Design review of a nanobody against a bacterial CRISPR-associated protein

The target is a bacterial CRISPR-associated protein, or possibly one domain of it: MFINLSNHPFASWSSSQLSAAREYGELQEIAFPNIDPELSKAAVQKEAAACVTMILETYPTENLTVHIMGELTFCYYAVRLLKKAGIRCLASTTERIVEETEDHQKLVRFSFVQFREY

The starting binder is a 120-residue nanobody, numbered sequentially along the chain: EVQLVESGGGLVQPGGSLTLSCAASGFTFSDYPMAWYRQAPGKKRELVAGIFSSGSTNYDDSVKGRFTISRDNAKNSVYLQMNSLRAEDTAVYYCARVNPIEDGIPSAVWGQGTLVTVSS

Co-folded model of the target and the binder:
């Protein structure tokens, strides 16, 4: 099973990124929580630990992969806890593509390259 | 003693609406994420919706856009507003307090459940 826990929902993914994800298993998605910038370290740790509990209570852990990207401190704690439970954790890598328009404005887009393990 | 008491279940026609409530006691309610799970006969229990202490929410794709989870920390309560109900929503609905993972072991406190039946 491949769980997308990131700020980038599957609806925004290219066909190549979706195909790469399917090689890990059946696709599931969890909305990345909004991490209030005023939260303390301890509060973020507690939110991450509870998020990990929700994943492990909901899905079988055998061959489970979690794709996680978002607020850095939440991600750090969540990845640490998931890896301690034996769960594979991935992030997406992208290539930044900058294109200039006729109006002399820059258009920036990101193109998926690969998943990278934490 | 931690207690979670669900209410609001019942029989409703397809396309109808129900509001589930969960009254919590015995702990500092505002410190914990809360969730609704459901279990249909012969099926595994599945997450319906979760709500973090921050108020951030998460939904199973099958209910997204139809169900809304909310919490009222002053009343120690969590709610599930269910709209556009379908026969496949028929299940026992459980309120849960989600505990932080400890030593790689997840845990939660579960209510006794409330039955929702969607039938014409």
């Amino acid at each position: 099973m491949f769980i997308n826990l990131s700020n980038h929902p599957f609806a925004s993914w290219s066909s190549s990124q979706l195909s790469a994800a399917r090689e890990y298993g059946e696709l599931q998605e969890i909305a990345f929580p909004n991490i209030d910038p005023e939260l303390s370290k301890a509060a973020v740790q507690k939110e991450a630990a509870a998020c990990v509990t929700m994943i492990l209570e909901t899905y079988p852990t055998e061959n489970l992969t979690v794709h996680i990207m978002g607020e850095l401190t939440f991600c750090y704690y969540a990845v640490r806890l998931l890896k301690k439970a034996g769960i594979r954790c991935l992030a997406s890598t992208t290539e930044r593509i900058v294109e200039e328009t006729e109006d002399h404005q820059k258009l920036v887009r990101f193109s998926f390259v690969q998943f990278r393990e934490y | 003693e931690v207690q979670l008491v669900e209410s609001g279940g019942g029989l409703v026609q397809p396309g109808g609406s129900l509001t589930l409530s969960c009254a919590a006691s015995g702990f500092t309610f505002s410190d914990y994420p809360m969730a609704w799970y459901r279990q249909a006969p012969g099926k595994k229990r599945e997450l319906v919706a979760g709500i973090f202490s921050s108020g951030s929410t998460n939904y199973d794709d099958s209910v997204k856009g139809r169900f809304t989870i909310s919490r009222d920390n002053a009343k120690n309560s969590v709610y599930l507003q269910m709209n556009s109900l379908r026969a496949e929503d028929t299940a026992v609905y459980y309120c849960a307090r989600v505990n932080p993972i400890e030593d790689g072991i997840p845990s939660a406190v579960w209510g006794q459940g409330t039955l929702v039946t969607v039938s014409s």

The site centres on a target helix running through K46 to T58. From the binder's CDR3, V98 lies against target A50, T53 and M54, I101 against A49, V52 and L81, and P106 against T53, L56 and E57. CDR2 covers target E47, C51 and M54 along with nearby I30, P33 and N34. The binder has its own P33, in CDR1, which rests on target A50. All structures and outcomes here are computed by a model that assesses predicted interfaces, and none is measured. Each round edits the parent, the best design so far.

Round 1 combines S54N and P106N, and scores far below the parent. Binder S54 only grazes target N34 and E47, whereas P106 sits against the helix. The variant cannot be placed reliably on the target. Losing the proline's packing is a plausible cause, but either edit could contribute.

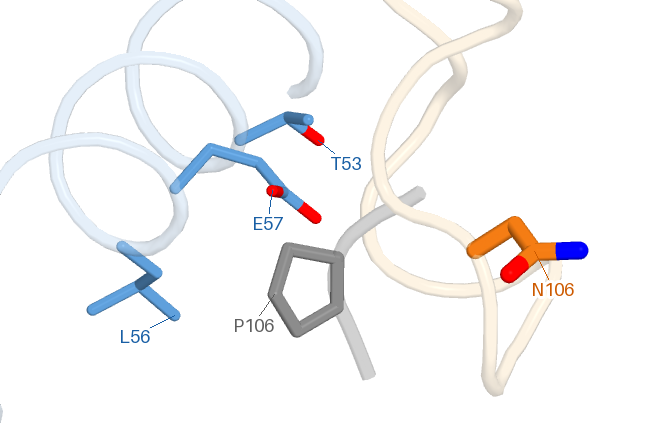
P106N is laid onto the parent's pose, with the old side chain gray, the new one orange and target T53, L56 and E57 blue. Dashes in these pictures mark polar contacts in a single prediction; some don't hold up in repeat predictions, and the text doesn't count them.

Round 2 pairs S53H with P106L, and the modelled interface deteriorates sharply. In the parent, S53 hydrogen-bonds to target E47 through both backbone and side chain, an arrangement that a bulky histidine may not reproduce. Leucine keeps position 106 nonpolar but frees its backbone. No dependable pose emerges to separate these effects.

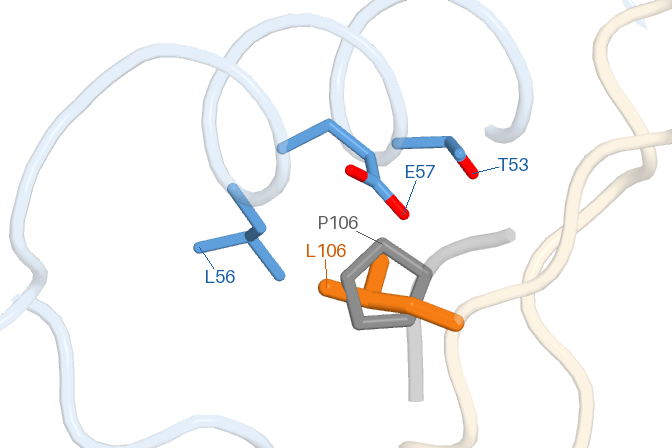
P106L is shown beside target T53, L56 and E57.

In round 3, P106R alone scores far below the parent. Arginine could in principle pair with target E57, but the variant has no credible placement. Since all the substitutions tried here remove the ring, proline may be shaping CDR3 as well as touching the helix.

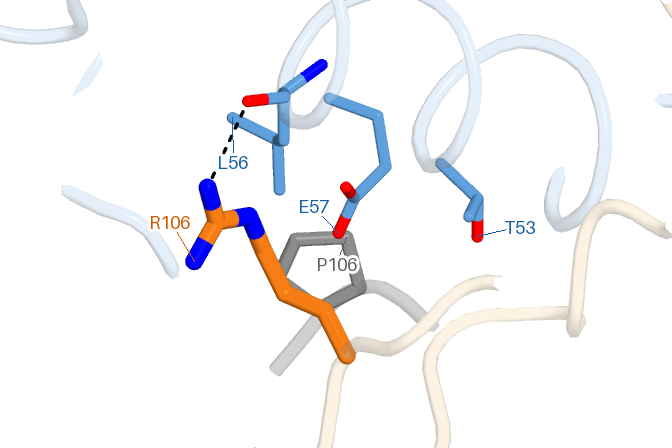
P106R appears with target T53, L56 and E57.

With N99S in round 4, the modelled interface deteriorates severely. Binder N99 hydrogen-bonds to target T53 through its backbone, which serine also has, yet the pose becomes uncertain. The contacts do not explain this result.

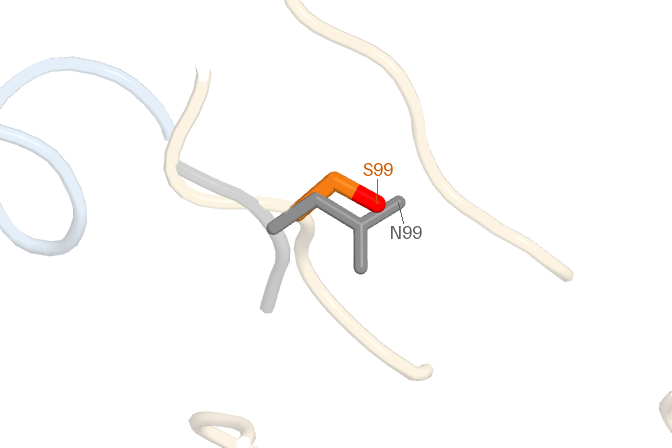
N99S is shown with no target residue near enough to draw.

Round 5 makes F52K and V98L, and the pair scores far below the parent. Binder F52 lies among target P33, E47, C51 and M54, and V98 also meets M54. Lysine would put a charge in a largely nonpolar patch, while leucine changes the shape presented to the helix. Either might account for the lack of a reliable pose.

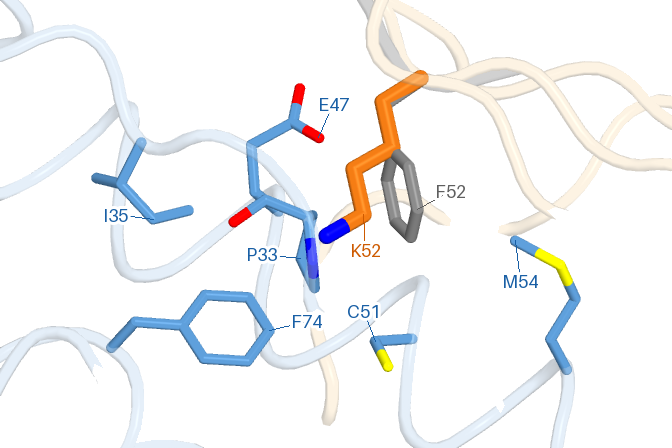
F52K is laid onto the parent's pose among target P33, E47, C51 and M54.

Round 6 tries F52A with N58I, and the modelled interface deteriorates greatly. Alanine removes the aromatic ring, and isoleucine replaces the amide resting on target I30. The model finds no convincing arrangement. A cavity left by the ring is a reasonable suspect, though the edits are not tested apart.

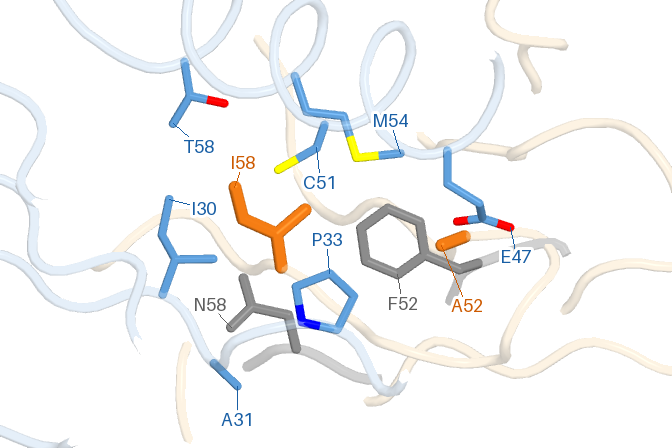
F52A and N58I are drawn with target residues including I30, P33, C51 and M54.

S56L, in round 7, scores far below the parent. Binder S56 fits against target P33 and N34 and hydrogen-bonds to the N34 backbone. Leucine is larger and has no hydroxyl, which probably explains why the variant has no well-defined position on the target.

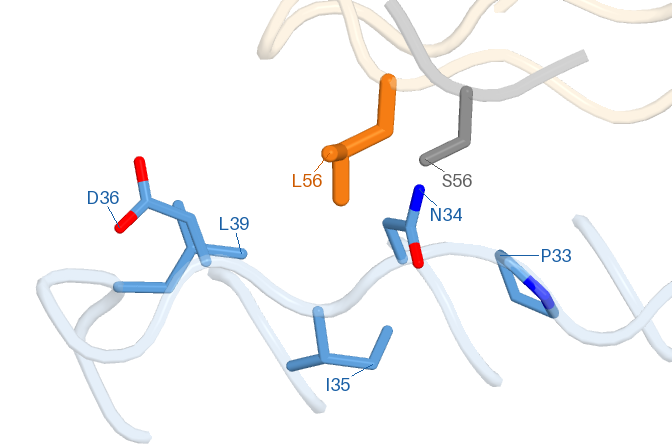
S56L is shown near target P33, N34, I35, D36 and L39.

Round 8 introduces F52W and P100V, and the modelled interface deteriorates steeply. Tryptophan is aromatic but may be too large for the space between target P33 and C51. Valine replaces a proline that lies against target K46. With the placement unresolved, neither edit can be singled out.

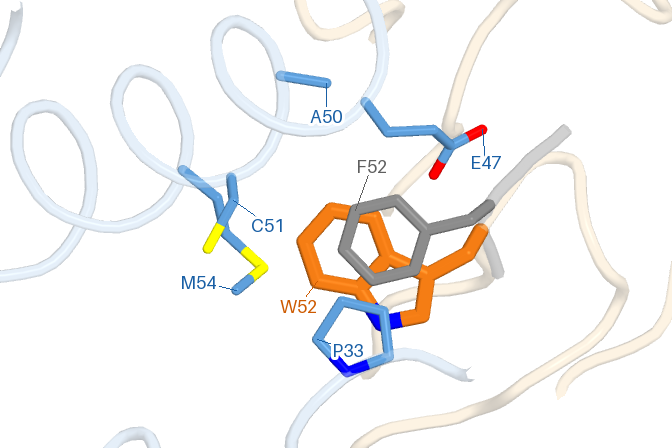
F52W appears among target P33, E47, A50, C51 and M54.

In round 9, A108K scores far below the parent. Binder A108 is just within reach of target E57, so a lysine might be expected to form a salt bridge. Instead the pose becomes unreliable, for reasons that alanine's faint contact does not reveal.

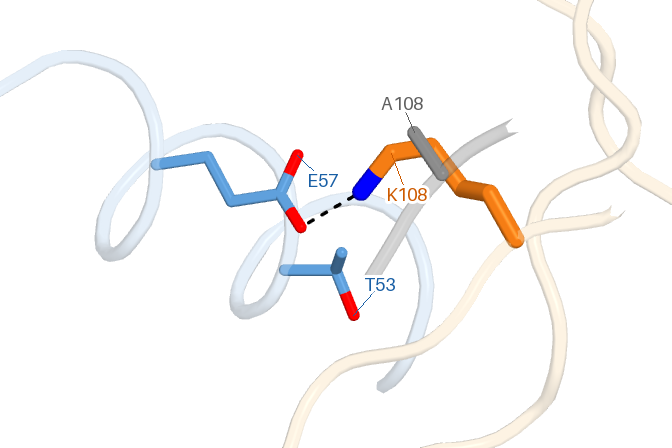
A108K is drawn beside target T53 and E57.

Round 10 tests P100M, and the modelled interface deteriorates badly. The parent's P100 meets target K46 and sits between N99 and I101, whose backbones both hydrogen-bond to the helix. The variant has no settled pose, perhaps because the proline ring holds this stretch in the shape those bonds need.

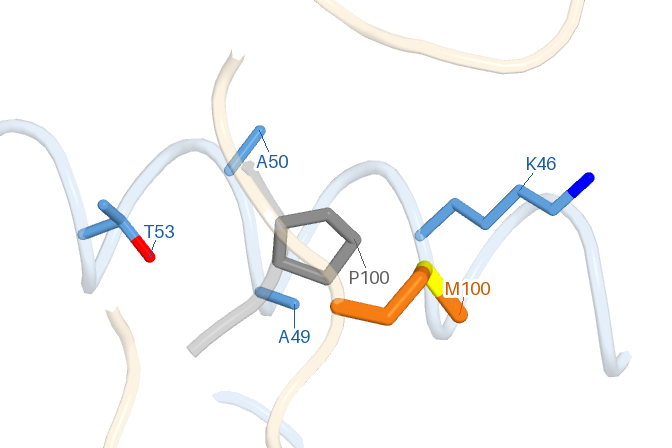
P100M is shown with target K46, A49, A50 and T53.

D31P and A108G together, in round 11, score far below the parent. Binder D31 only brushes target K46, as A108 does E57, so lost contacts hardly explain the uncertain placement. Proline restricts a backbone and glycine loosens it, so either might disturb its loop.

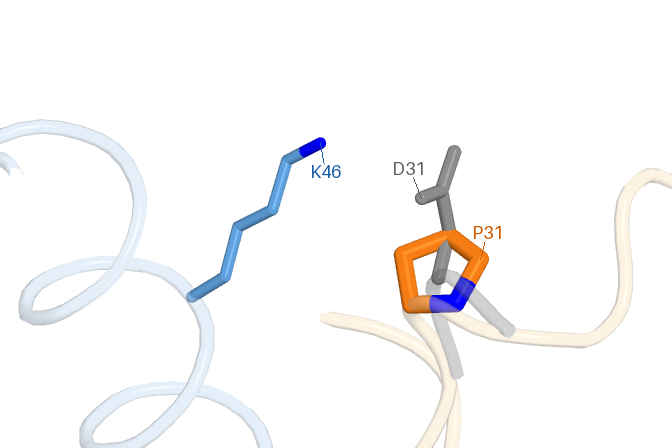
D31P appears next to target K46.

Round 12 brings in G50R and N58R, and the modelled interface deteriorates drastically. Binder G50 lies at the fringe of target M54, and N58 rests on target I30. No trustworthy pose results. Long, charged side chains probably fit poorly against these nonpolar residues, especially where the parent has only glycine.

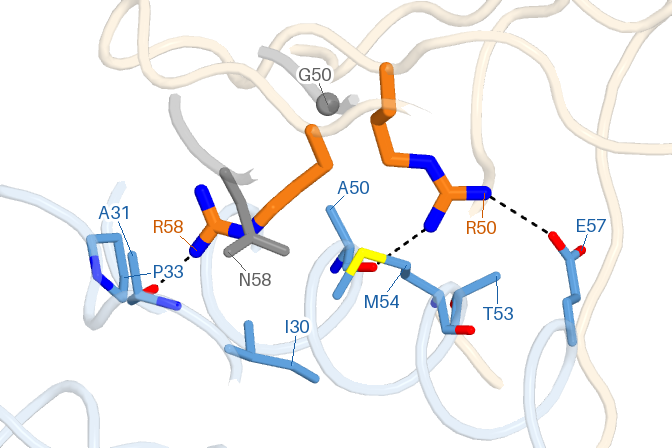
G50R and N58R are drawn with target residues including I30, P33, M54 and E57.

In round 13, I101N scores far below the parent. Binder I101 nestles among target A49, V52 and L81 while its backbone hydrogen-bonds to A49 and T53. Asparagine is similar in size but polar, and the variant cannot be positioned with confidence. This suggests that the backbone bonds need hydrophobic packing alongside them.

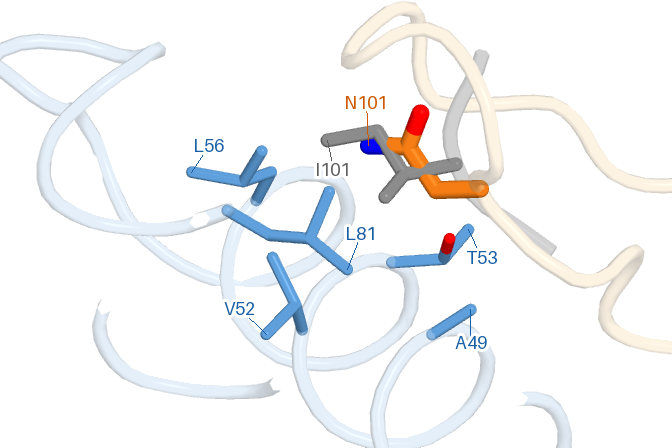
I101N is shown among target A49, V52, T53, L56 and L81.

Round 14 combines P33F and S107K, and the modelled interface improves. Binder F33 keeps the proline's contact with target A50 and extends to M54. K107, like the serine before it, only skims target T53 and E57. The added nonpolar packing is the likelier explanation, although the edits are not separated. Both are carried forward in the new parent.

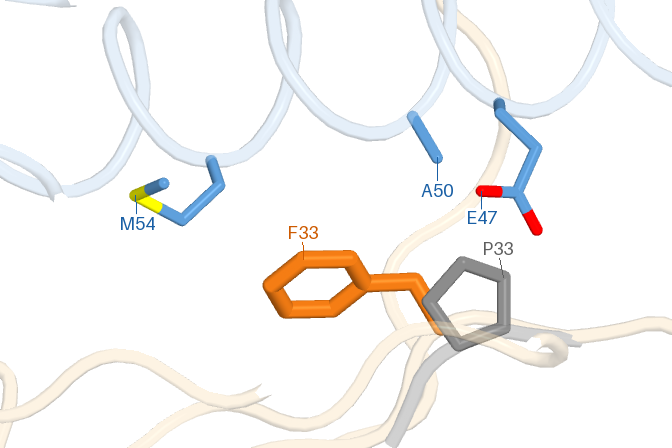
Binder P33F appears with target E47, A50 and M54.

F52V, in round 15, scores far below this parent. Binder F52 now contacts target P33, E47 and C51, and with valine the pose is no longer dependable. This edit isolates the position, and suggests that a small hydrophobic side chain cannot span the space the phenyl ring fills. F52 stays.

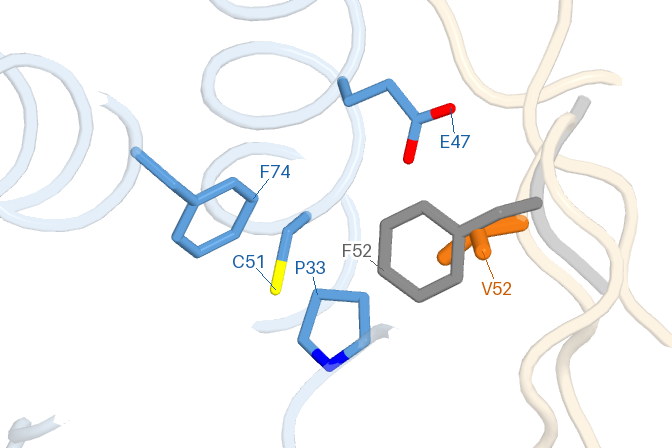
F52V is drawn among target P33, E47, C51 and F74.

Round 16 makes F33M, which scores above the parent. Methionine touches the same target residues as phenylalanine, A50 and M54, and binder N58 gains a contact with M54. The flexible side chain may let its neighbours settle more closely around that residue. M33 is carried forward.

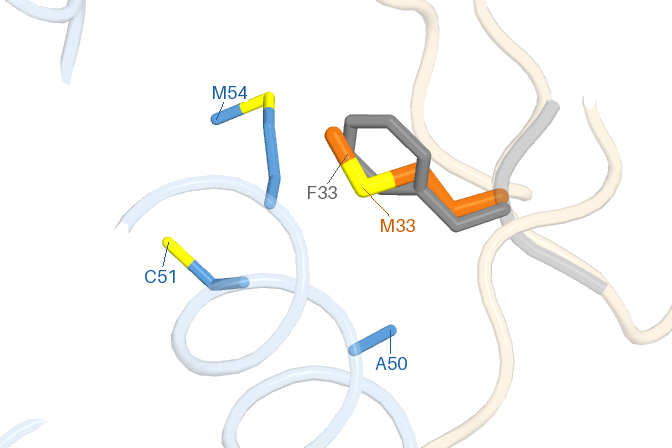
F33M is shown beside target A50, C51 and M54.

With V98I and A108M in round 17, the modelled interface improves. Binder I98 retains the contacts with target A50, T53 and M54 using a slightly larger, still beta-branched side chain. M108 lies against target E57, which alanine scarcely reached. Fuller packing at either position could be responsible, and both edits are kept.

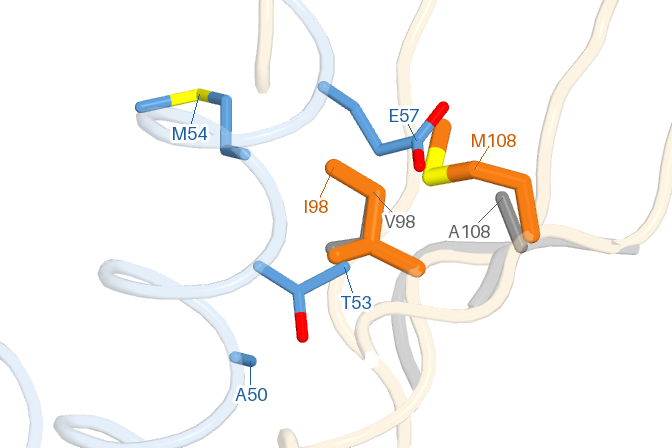
V98I and A108M appear with target A50, T53, M54 and E57.

The best design carries P33M, V98I, S107K and A108M, and scores far above the start: EVQLVESGGGLVQPGGSLTLSCAASGFTFSDYMMAWYRQAPGKKRELVAGIFSSGSTNYDDSVKGRFTISRDNAKNSVYLQMNSLRAEDTAVYYCARINPIEDGIPKMVWGQGTLVTVSS

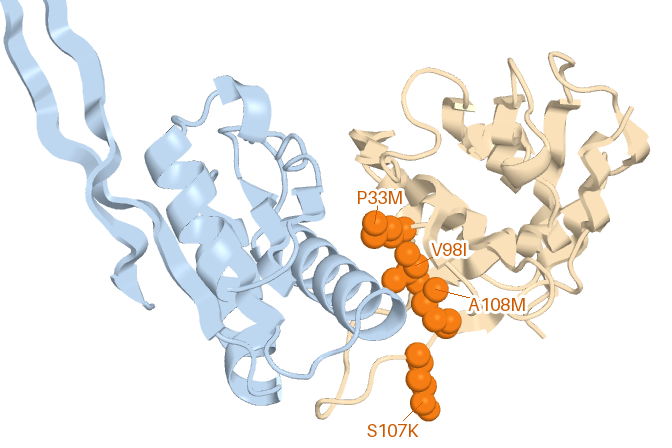
The whole final complex shows the target in pale blue, the binder in pale orange and the side chains that differ from the start as orange spheres.

For this target, the predictions favor close nonpolar packing around A50 and M54. At binder position 33, methionine is preferred to phenylalanine. Isoleucine at 98 and methionine at 108 are favored as a pair, while the separate value of K107 is unknown. Position 52 does best with phenylalanine, as every variant with a smaller, larger or charged residue there scores far lower, though only valine is tested alone. Position 101 appears to need a hydrophobic side chain facing target A49, V52 and L81.

Around that core, the predictions favor keeping the binder's small hydrogen-bonding residues, S53 against target E47 and S56 against the target N34 backbone, and leaving N99, P100 and P106 in CDR3 as they are. Framework Y37 and L47 contact target T58 and remain untested. The edits to avoid are those that replace the CDR3 prolines, crowd CDR2 with bulky side chains or put polar groups into the hydrophobic patches. A nearby opposite charge is also a poor guide, since both arginine at 106 and lysine at 108 greatly weaken predicted binding despite the closeness of target E57.